A minibinder for a bacterial dehydratase, substitution by substitution

The site on 3-hydroxylacyl-ACP dehydratase from Burkholderiales poses a mixed chemical problem. Its strands, loops and helix set greasy side chains beside acidic ones and polar backbone groups. A partner, here a 92-residue minibinder, has to cover the greasy parts while making up for the hydrogen bonds that the polar parts lose to displaced water. All structures and outcomes here are computed, not measured.

Target sequence: MLNPPINIASLIPHQGAMCLLERVLEWDATRIRCSAISHRDPQHPLRTAAGLPAACGIEYAAQAVAVHGGLLAPQAGAPESAPIAGYLANARDVSWNVDRLDDLSGELAVEAEQLISEGGRSIYAFSLSHAGEIVMQGRVAVSLNFADQGTTAGGAA

Starting binder: MSEIEKIAEIFKKEAEKFDDDDDNFVYAVMKRKKDGDKYAVFRKLKNPKNSEEIVKVLKRKAKKYPKNYKIKLYFKEYNGVLYIALEIQKKR

In silico complex, binder last:
């Protein structure tokens, strides 16, 4: 019997195939490491006839940051601060060295480390790696949108 | 700001004309490591006013700029979100 795996889909607003991460490998108060294999899926929602552009790696980083925020919310004793509805992200200082993510045959490792966190806004350093080599890295600033529990949870279906 | 970065900003501003809601935007200007000659923009637009018109406008503008640059545009719509990736590279 193992600890239940973290349910990534329950922590972020992305649904179905747009939930790009596979597993949370480790996390603590300031950082998270996830794996992904979705870049290999020919049905990837962002895949075009020309493949999956490397720029889509920003979405992988943003999802890892959102998962980390969701994991942290119970620890702070404020579950209503979890990323329930969505988030705003902006990326800076991003560099990459591959043309397309679908060229990468193995799993992606997606790492993010919180650098600053103030008032619901956070800045993370992130990296995407493949076969032990960084293929994209940068910073992402995240501002979380909280769902209105009184209005969205009013029992209407 | 380099010429390729200025081009990327023009496309970013053009996409912004189609968007009244900036709560869920992701924007990045990215630079290829150790190359300097290639930039990328990634943007997502939640519930855009007219995604077909955005695609037409950006494609038309890309045709006007390519004399010294290769411009590739990628568009995908999924669950009411339009994802836009733009790659700009100086021709050799």
């Amino acid at each position: 019997m193992l600890n239940p795996p973290i349910n990534i889909a329950s922590l972020i607003p992305h649904q179905g195939a747009m939930c790009l991460l596979e597993r949370v490998l480790e996390w603590d108060a300031t950082r998270i490491r996830c794996s992904a294999i979705s870049h290999r899926d020919p049905q990837h929602p962002l895949r075009t006839a020309a493949g999956l552009p490397a720029a889509c790696g920003i979405e992988y980083a943003a999802q890892a940051v959102a998962v980390h925020g969701g994991l942290l919310a119970p620890q702070a004793g404020a579950p209503e601060s979890a990323p329930i509805a969505g988030y705003l992200a902006n990326a800076r200082d991003v560099s990459w060295n591959v043309d397309r993510l679908d060229d990468l045959s193995g799993e992606l490792a997606v790492e993010a480390e919180q650098l600053i966190s103030e008032g619901g806004r956070s800045i993370y350093a992130f990296s995407l790696s493949h076969a032990g080599e960084i293929v994209m890295q940068g910073r992402v600033a995240v501002s979380l949108n909280f769902a209105d529990q009184g209005t969205t949870a009013g029992g209407a279906a | 700001m380099s010429e390729i970065e200025k081009i990327a900003e023009i496309f970013k501003k053009e996409a912004e004309k189609f968007d009244d809601d900036d709560d869920n935007f992701v924007y990045a200007v990215m630079k290829r490591k150790k190359d300097g000659d290639k930039y990328a923009v990634f943007r997502k637009l939640k519930n855009p006013k007219n995604s077909e018109e955005i695609v037409k406008v950006l494609k038309r503008k890309a045709k006007k700029y390519p004399k010294n640059y290769k411009i590739k545009l990628y568009f995908k719509e999924y669950n009411g979100v339009l994802y836009i990736a733009l790659e700009i590279q100086k021709k050799r």

In the starting model, the binder's first strand pairs with the target backbone between Ala89 and Trp96. Its second strand lies against Trp96 and the helix around Ile58, and its third and fourth meet the loops around Met18 and Leu46. Each trial alters the binder and is compared with the baseline, the best design so far.

Q: If p.Asp23Thr + p.Asn24Asp + p.Ala40Gly + p.Phe75Leu were built, would it beat the baseline?

A: Probably not; it is predicted to fall far short, with no reliable binding pose. Binder loop residues 23 and 24 only graze target Tyr87 and Leu88 in the baseline, as Phe75 does Thr48. Ala40, on the second strand, rests against target Trp96. Glycine removes that methyl group and may loosen the strand, but the blame cannot be assigned to one substitution.

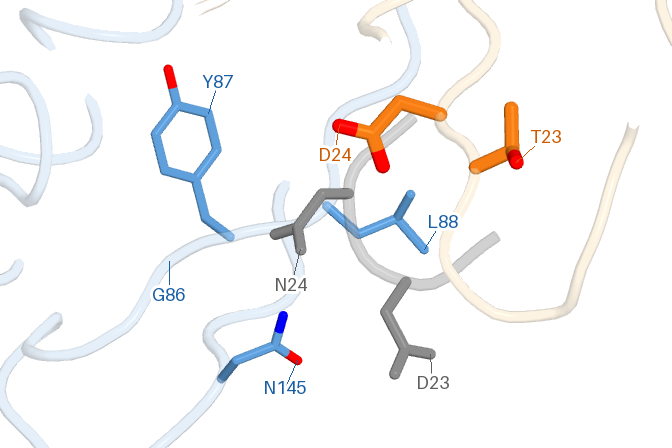
p.Asn24Asp and p.Asp23Thr, laid onto the baseline pose near target Tyr87 and Leu88, with old side chains gray, new ones orange and target residues blue. In every panel, a dashed line is a polar contact in that particular model; a bond that most other predictions lack is treated as absent in the text.

Q: Does p.Lys33Leu + p.Tyr74Phe + p.Lys76Ala + p.Ala85Arg tend to improve or spoil binding?

A: It spoils predicted binding badly, leaving no trustworthy pose. In the baseline, binder Lys33 meets target Ser95 and Trp96, Tyr74 covers Thr48 and Pro53, and Lys76 hydrogen-bonds to the Arg47 backbone. Alanine cannot make that bond, and arginine at binder position 85 may be too long and charged for a spot against target Pro53.

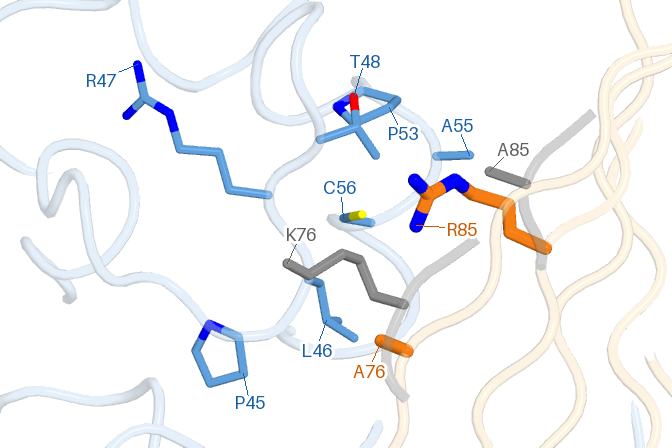
p.Lys76Ala and p.Ala85Arg beside target Leu46, Arg47 and Pro53.

Q: How does p.Asp23Ser + p.Lys33Ile + p.Lys38Gln + p.Lys76Pro rate as a modification?

A: Harmful to binding, the prediction says. Binder Ser23 and Ile33 keep no steady contact, and Gln38 stays on target Trp96 without lysine's salt bridge to Asp99. Pro76 still touches target Leu46 and Thr48 but loses the bond to Arg47. Proline also suits the binder's third strand poorly, which may add to the cost.

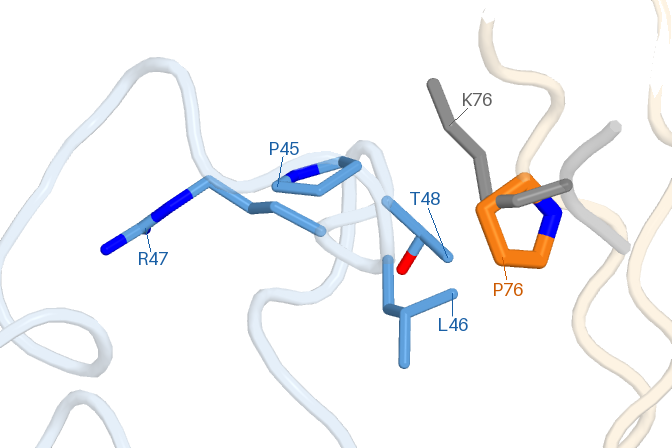
p.Lys76Pro beside target Pro45 to Thr48.

Q: In which direction does p.Val29Ile + p.Lys31Leu + p.Lys33Val + p.Ala40Phe push binding?

A: Sharply downward in the prediction, which yields no dependable pose. In the baseline, binder Val29 brushes target Val94, while Lys31 and Lys33 pair with the backbone of Val94 and Trp96. The new residues could in principle keep such backbone bonds. Phenylalanine crowding Trp96 from binder position 40 is one possible explanation.

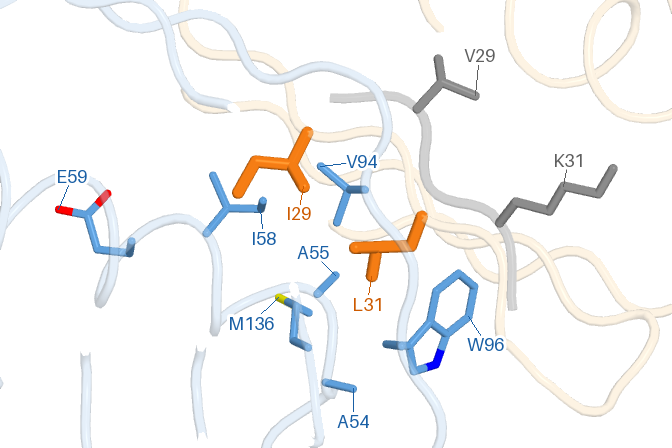
p.Lys31Leu and p.Val29Ile, laid onto the baseline pose near target Val94 and Trp96.

Q: With p.Asp21Asn + p.Lys38Gln, would the binder hold on more firmly?

A: No, about as firmly as before, by the prediction. Binder loop position 21 has no steady contact either way. Gln38 gives up the salt bridge to target Asp99 and now only skims Trp96. That bridge seems dispensable, perhaps because binder Arg32 also pairs with Asp99.

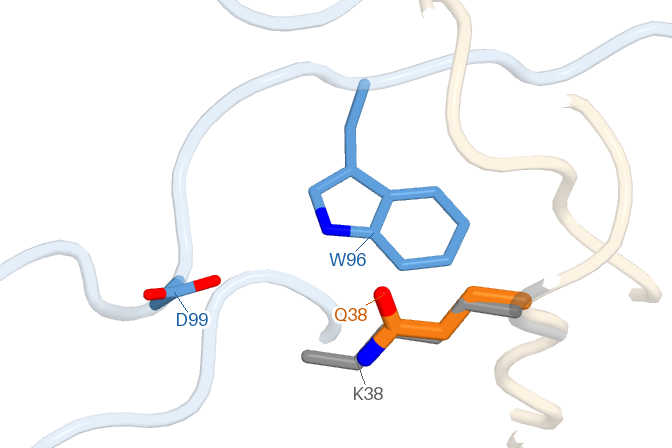
p.Lys38Gln beside target Trp96 and Asp99.

Q: Is the binder any worse, or any better, after p.Arg32Met + p.Lys76His?

A: It is predicted to bind far worse, and no convincing pose emerges. Methionine cannot reproduce binder Arg32's salt bridge to target Asp99. Histidine is shorter than lysine and mostly uncharged, so it may fail to bond to the target's Arg47 backbone. Either loss could be responsible.

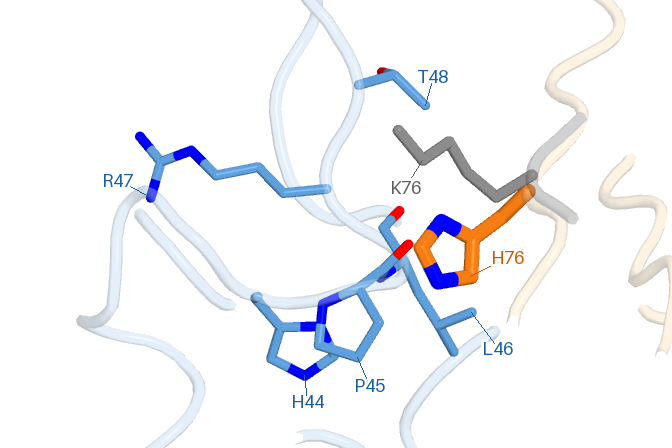
p.Lys76His, laid onto the baseline pose near target Pro45 to Thr48.

Q: Would a p.Tyr39Phe + p.Glu87Gln variant outdo the baseline?

A: Probably not; its predicted binding is weaker. Binder position 39 loses a faint touch on target Trp96, and position 87 still grazes Pro53 but no longer Asp99. Elsewhere, binder Ala40 leaves Trp96, and Ala28 and Phe42 leave Ile58. These mild substitutions may shift the sheet, though their own contacts explain little.

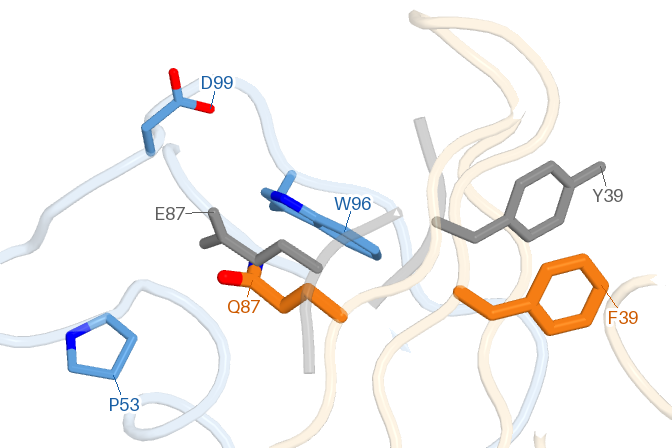
p.Glu87Gln and p.Tyr39Phe with target Pro53, Trp96 and Asp99.

Q: Does p.Phe25Tyr + p.Lys76Glu help or hurt binding?

A: It hurts predicted binding. Binder Tyr25 trades a backbone bond with target Ala89 for one to the Tyr87 backbone, and leans on Tyr87 and Leu88. Glu76 keeps target Leu46 and Thr48 but loses Arg47. A carboxylate cannot donate a hydrogen bond to a backbone carbonyl as lysine can, a likely part of the cost.

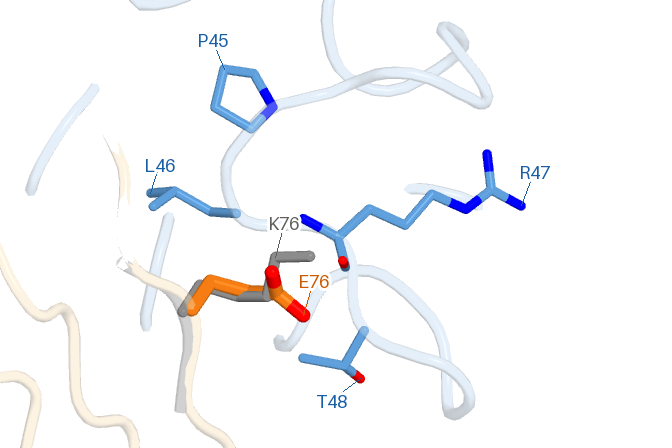
p.Lys76Glu beside target Pro45 to Thr48.

Q: How should we rate p.Asp21Asn + p.Lys34Asp + p.Glu77Lys + p.Ala85Ile?

A: Beneficial to predicted binding, and all four substitutions enter the baseline. Binder positions 21, 34 and 77 make no steady contact before or after. On the fourth strand, Ile85 keeps alanine's contact with target Pro53 and extends to Cys56, while binder Phe42 gains target Leu46. Better filling of this nonpolar patch is a plausible reason, although no trial tests Ile85 alone.

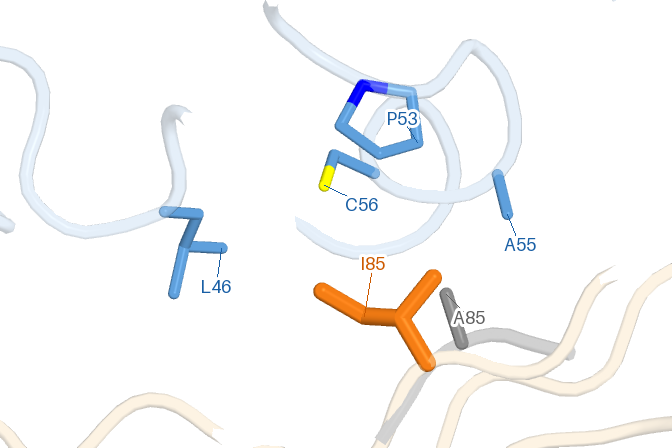
p.Ala85Ile among target Leu46, Pro53, Ala55 and Cys56.

Q: Which way does p.Asn24Trp + p.Ala28Val + p.Met30Ile + p.Arg32Leu move binding?

A: Downward, according to the prediction. Binder Trp24 merely brushes target Tyr87 and Leu88, as asparagine does, and Val28 reaches Ile58 and Val94. Met30 spans target Ala55, Ile58, Val94, Trp96 and Met136, whereas isoleucine retains only Trp96. Leu32 drops the Asp99 salt bridge and scarcely meets Trp96. Removing Arg32 has again accompanied a decline, suggesting that its charge and reach matter.

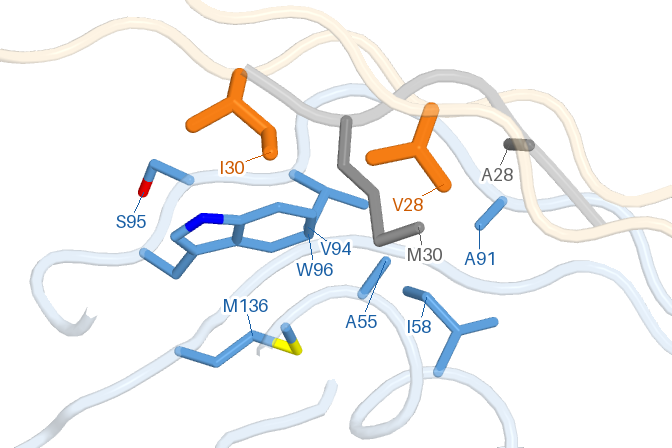
p.Met30Ile and p.Ala28Val near target Ile58, Val94 and Trp96.

Q: Would p.Ala40Arg + p.Asn79Phe give the binder a firmer hold?

A: No, a far weaker one is predicted. Yet binder Arg40 stays on target Trp96 and adds a salt bridge to Asp99, and Phe79 turns a light touch on Gln15 into packing. Elsewhere, binder Phe42 loses target Leu46, and Lys44 loses a hydrogen bond to Tyr87. The new contacts do not explain the drop. Glycine, phenylalanine and arginine at position 40 all appear in steep declines, hinting that alanine is the size that fits.

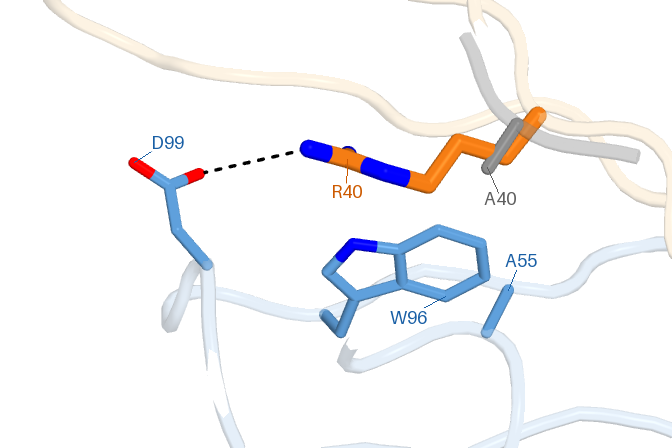
p.Ala40Arg with target Ala55, Trp96 and Asp99.

Q: Is the binder worse or better with p.Asn24Phe + p.Phe25Leu + p.Asn79Asp + p.Glu87Pro?

A: It is predicted to bind worse. Binder Phe24 and Leu25 only skim the target between Gly86 and Ala89, while Asp79 and Pro87 lose faint contacts with Gln15 and Pro53. Such small changes say little. Proline may disturb the binder's fourth strand, since it lacks a backbone NH.

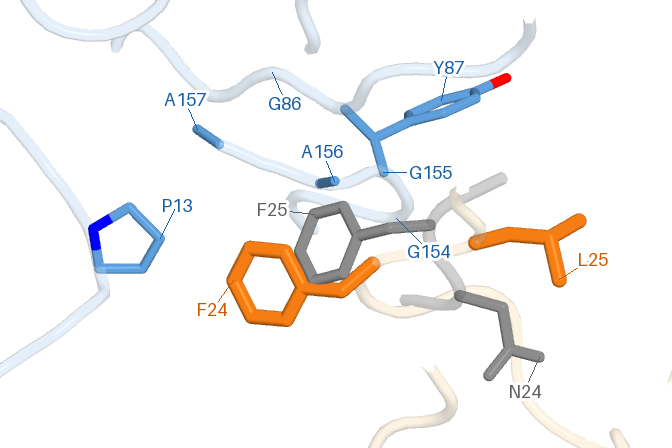
p.Asn24Phe and p.Phe25Leu near target Gly86, Tyr87 and Gly154 to Ala157.

Q: If p.Asp19Val + p.Lys38Gln were made, would it beat the baseline?

A: Most likely, yes; predicted binding improves, and both substitutions are kept. Binder loop position 19 has no steady contact as either residue, and position 38 grazes target Trp96 as before. Binder Arg32 now packs against target Asp99. Gln38 brought no gain in its earlier pairing, so Val19 or the changed background may matter, but the contacts leave this open.

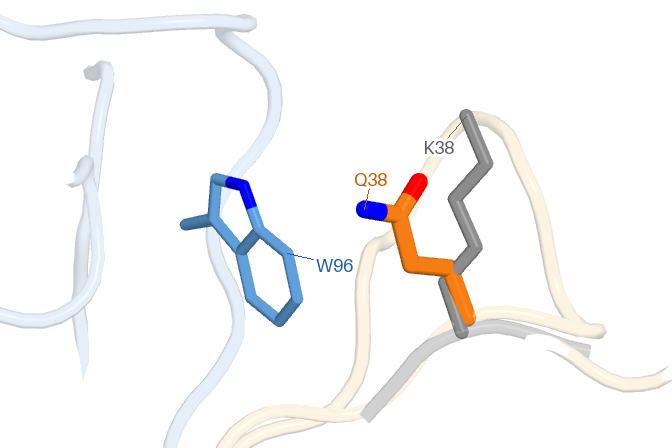
p.Lys38Gln beside target Trp96.

Q: Does p.Met30Ala + p.Arg43Met tend to improve or spoil binding?

A: It improves predicted binding, and the pair joins the baseline. Binder position 43 makes no steady contact either way. Ala30 keeps target Val94 and Trp96 but gives up Ala55, Ile58 and Met136. Binder Phe42 gains Ala55, Asp23 gains Tyr87 and Val26 gains Leu88, while Phe25 and Tyr27 lose backbone bonds to Ala89. A small side chain may let the sheet settle differently, in a way that branched isoleucine would not, though Met43 could also contribute.

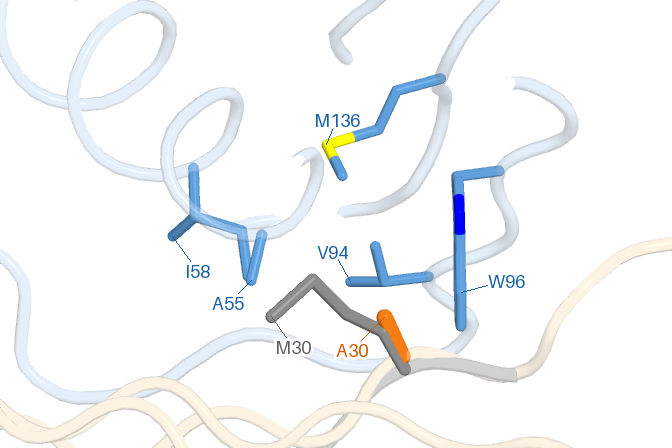
p.Met30Ala near target Ile58, Val94, Trp96 and Met136.

Q: How does p.Phe25Val + p.Lys46Arg rate?

A: Neutral for predicted binding, so the baseline stands. Binder position 25 just brushes target Ala89 with either side chain. Arg46 exchanges lysine's hydrogen bond to the target's Gly154 backbone for packing on Tyr87, apparently an even trade.

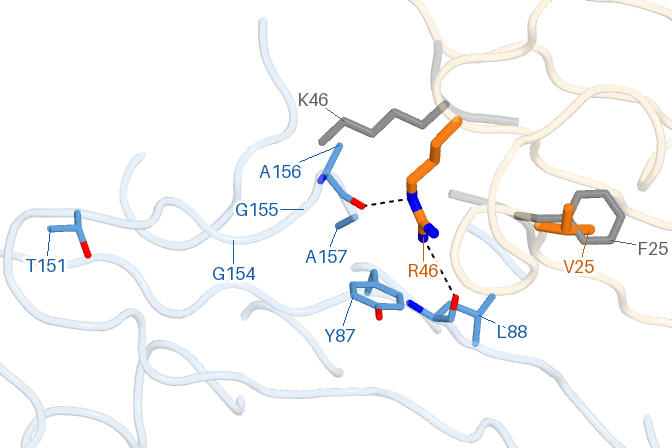
p.Lys46Arg and p.Phe25Val near target Tyr87, Leu88 and Gly154.

Q: In which direction does p.Ala28Val + p.Lys46Arg push binding?

A: Nowhere; predicted binding stays put. Binder Val28 adds target Val94 to alanine's contacts with Ile58 and Ala91. Arg46 makes the same exchange as before, and binder Asp23 leaves Tyr87. Valine seems to be tolerated here, without a clear reward for its extra surface.

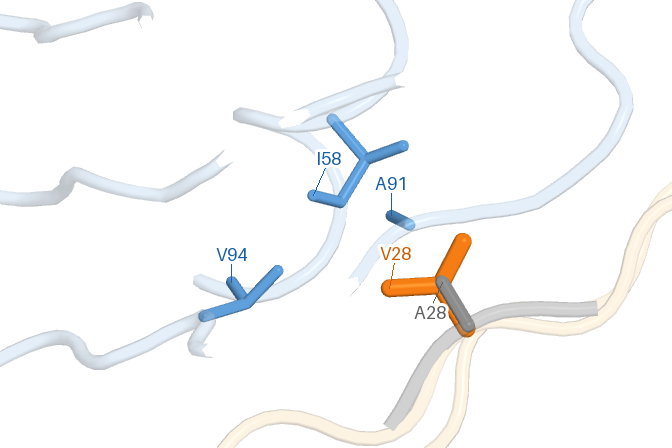
p.Ala28Val among target Ile58, Ala91 and Val94.

Q: With p.Val41Ile + p.Pro48Ala, would the binder hold on more firmly?

A: No, the predicted hold is about the same. Neither binder position, 41 on the second strand or 48 in a loop, steadily touches the target before or after, which fits the lack of change.

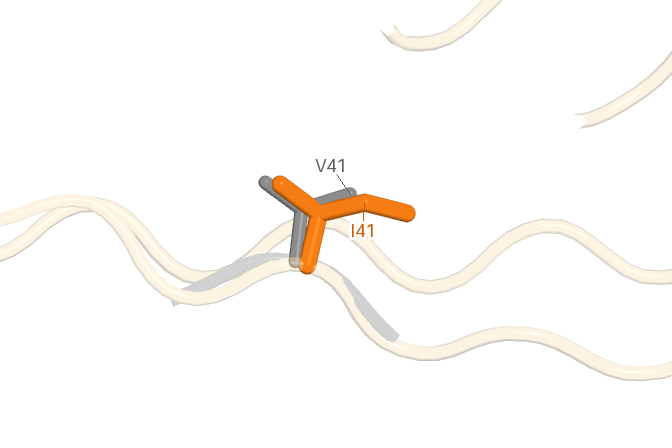
p.Val41Ile, with no target residue close enough to draw.

The best design overall carries p.Asp19Val + p.Asp21Asn + p.Met30Ala + p.Lys34Asp + p.Lys38Gln + p.Arg43Met + p.Glu77Lys + p.Ala85Ile. It is predicted to bind far better than the starting binder, with a confidently modelled interface.

Final binder: MSEIEKIAEIFKKEAEKFVDNDDNFVYAVAKRKDDGDQYAVFMKLKNPKNSEEIVKVLKRKAKKYPKNYKIKLYFKKYNGVLYIILEIQKKR

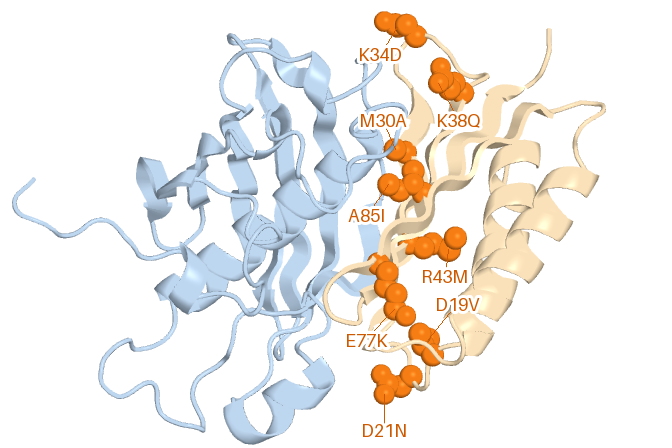
The final complex, with the target pale blue, the binder pale orange and the side chains that differ from the start as orange spheres.

What does this target want? The predictions favor a binder strand that pairs with the backbone of target Val94 and Trp96, through binder positions 31 and 33. Around Trp96 they favor alanine at binder positions 30 and 40, with Arg32 reaching target Asp99 and no need for a charge at 38. Against the target's helix, the best design keeps a small nonpolar residue at 28, aromatic Phe42, and Lys44 paired with Glu59.

On the target's loops, the predictions favor binder Lys76 bonding to the Arg47 backbone and a branched nonpolar residue, Ile85, on Pro53. Binder Tyr74, Tyr78 and Tyr83 cover target Thr48, Pro45, Met18 and Leu46, though the last two tyrosines were never varied. The predictions disfavor replacing Arg32, Ala40 or Lys76, putting nonpolar residues at 33, placing arginine at 85, and inserting proline into strands. Since every trial combines substitutions, these preferences remain inferences about individual positions.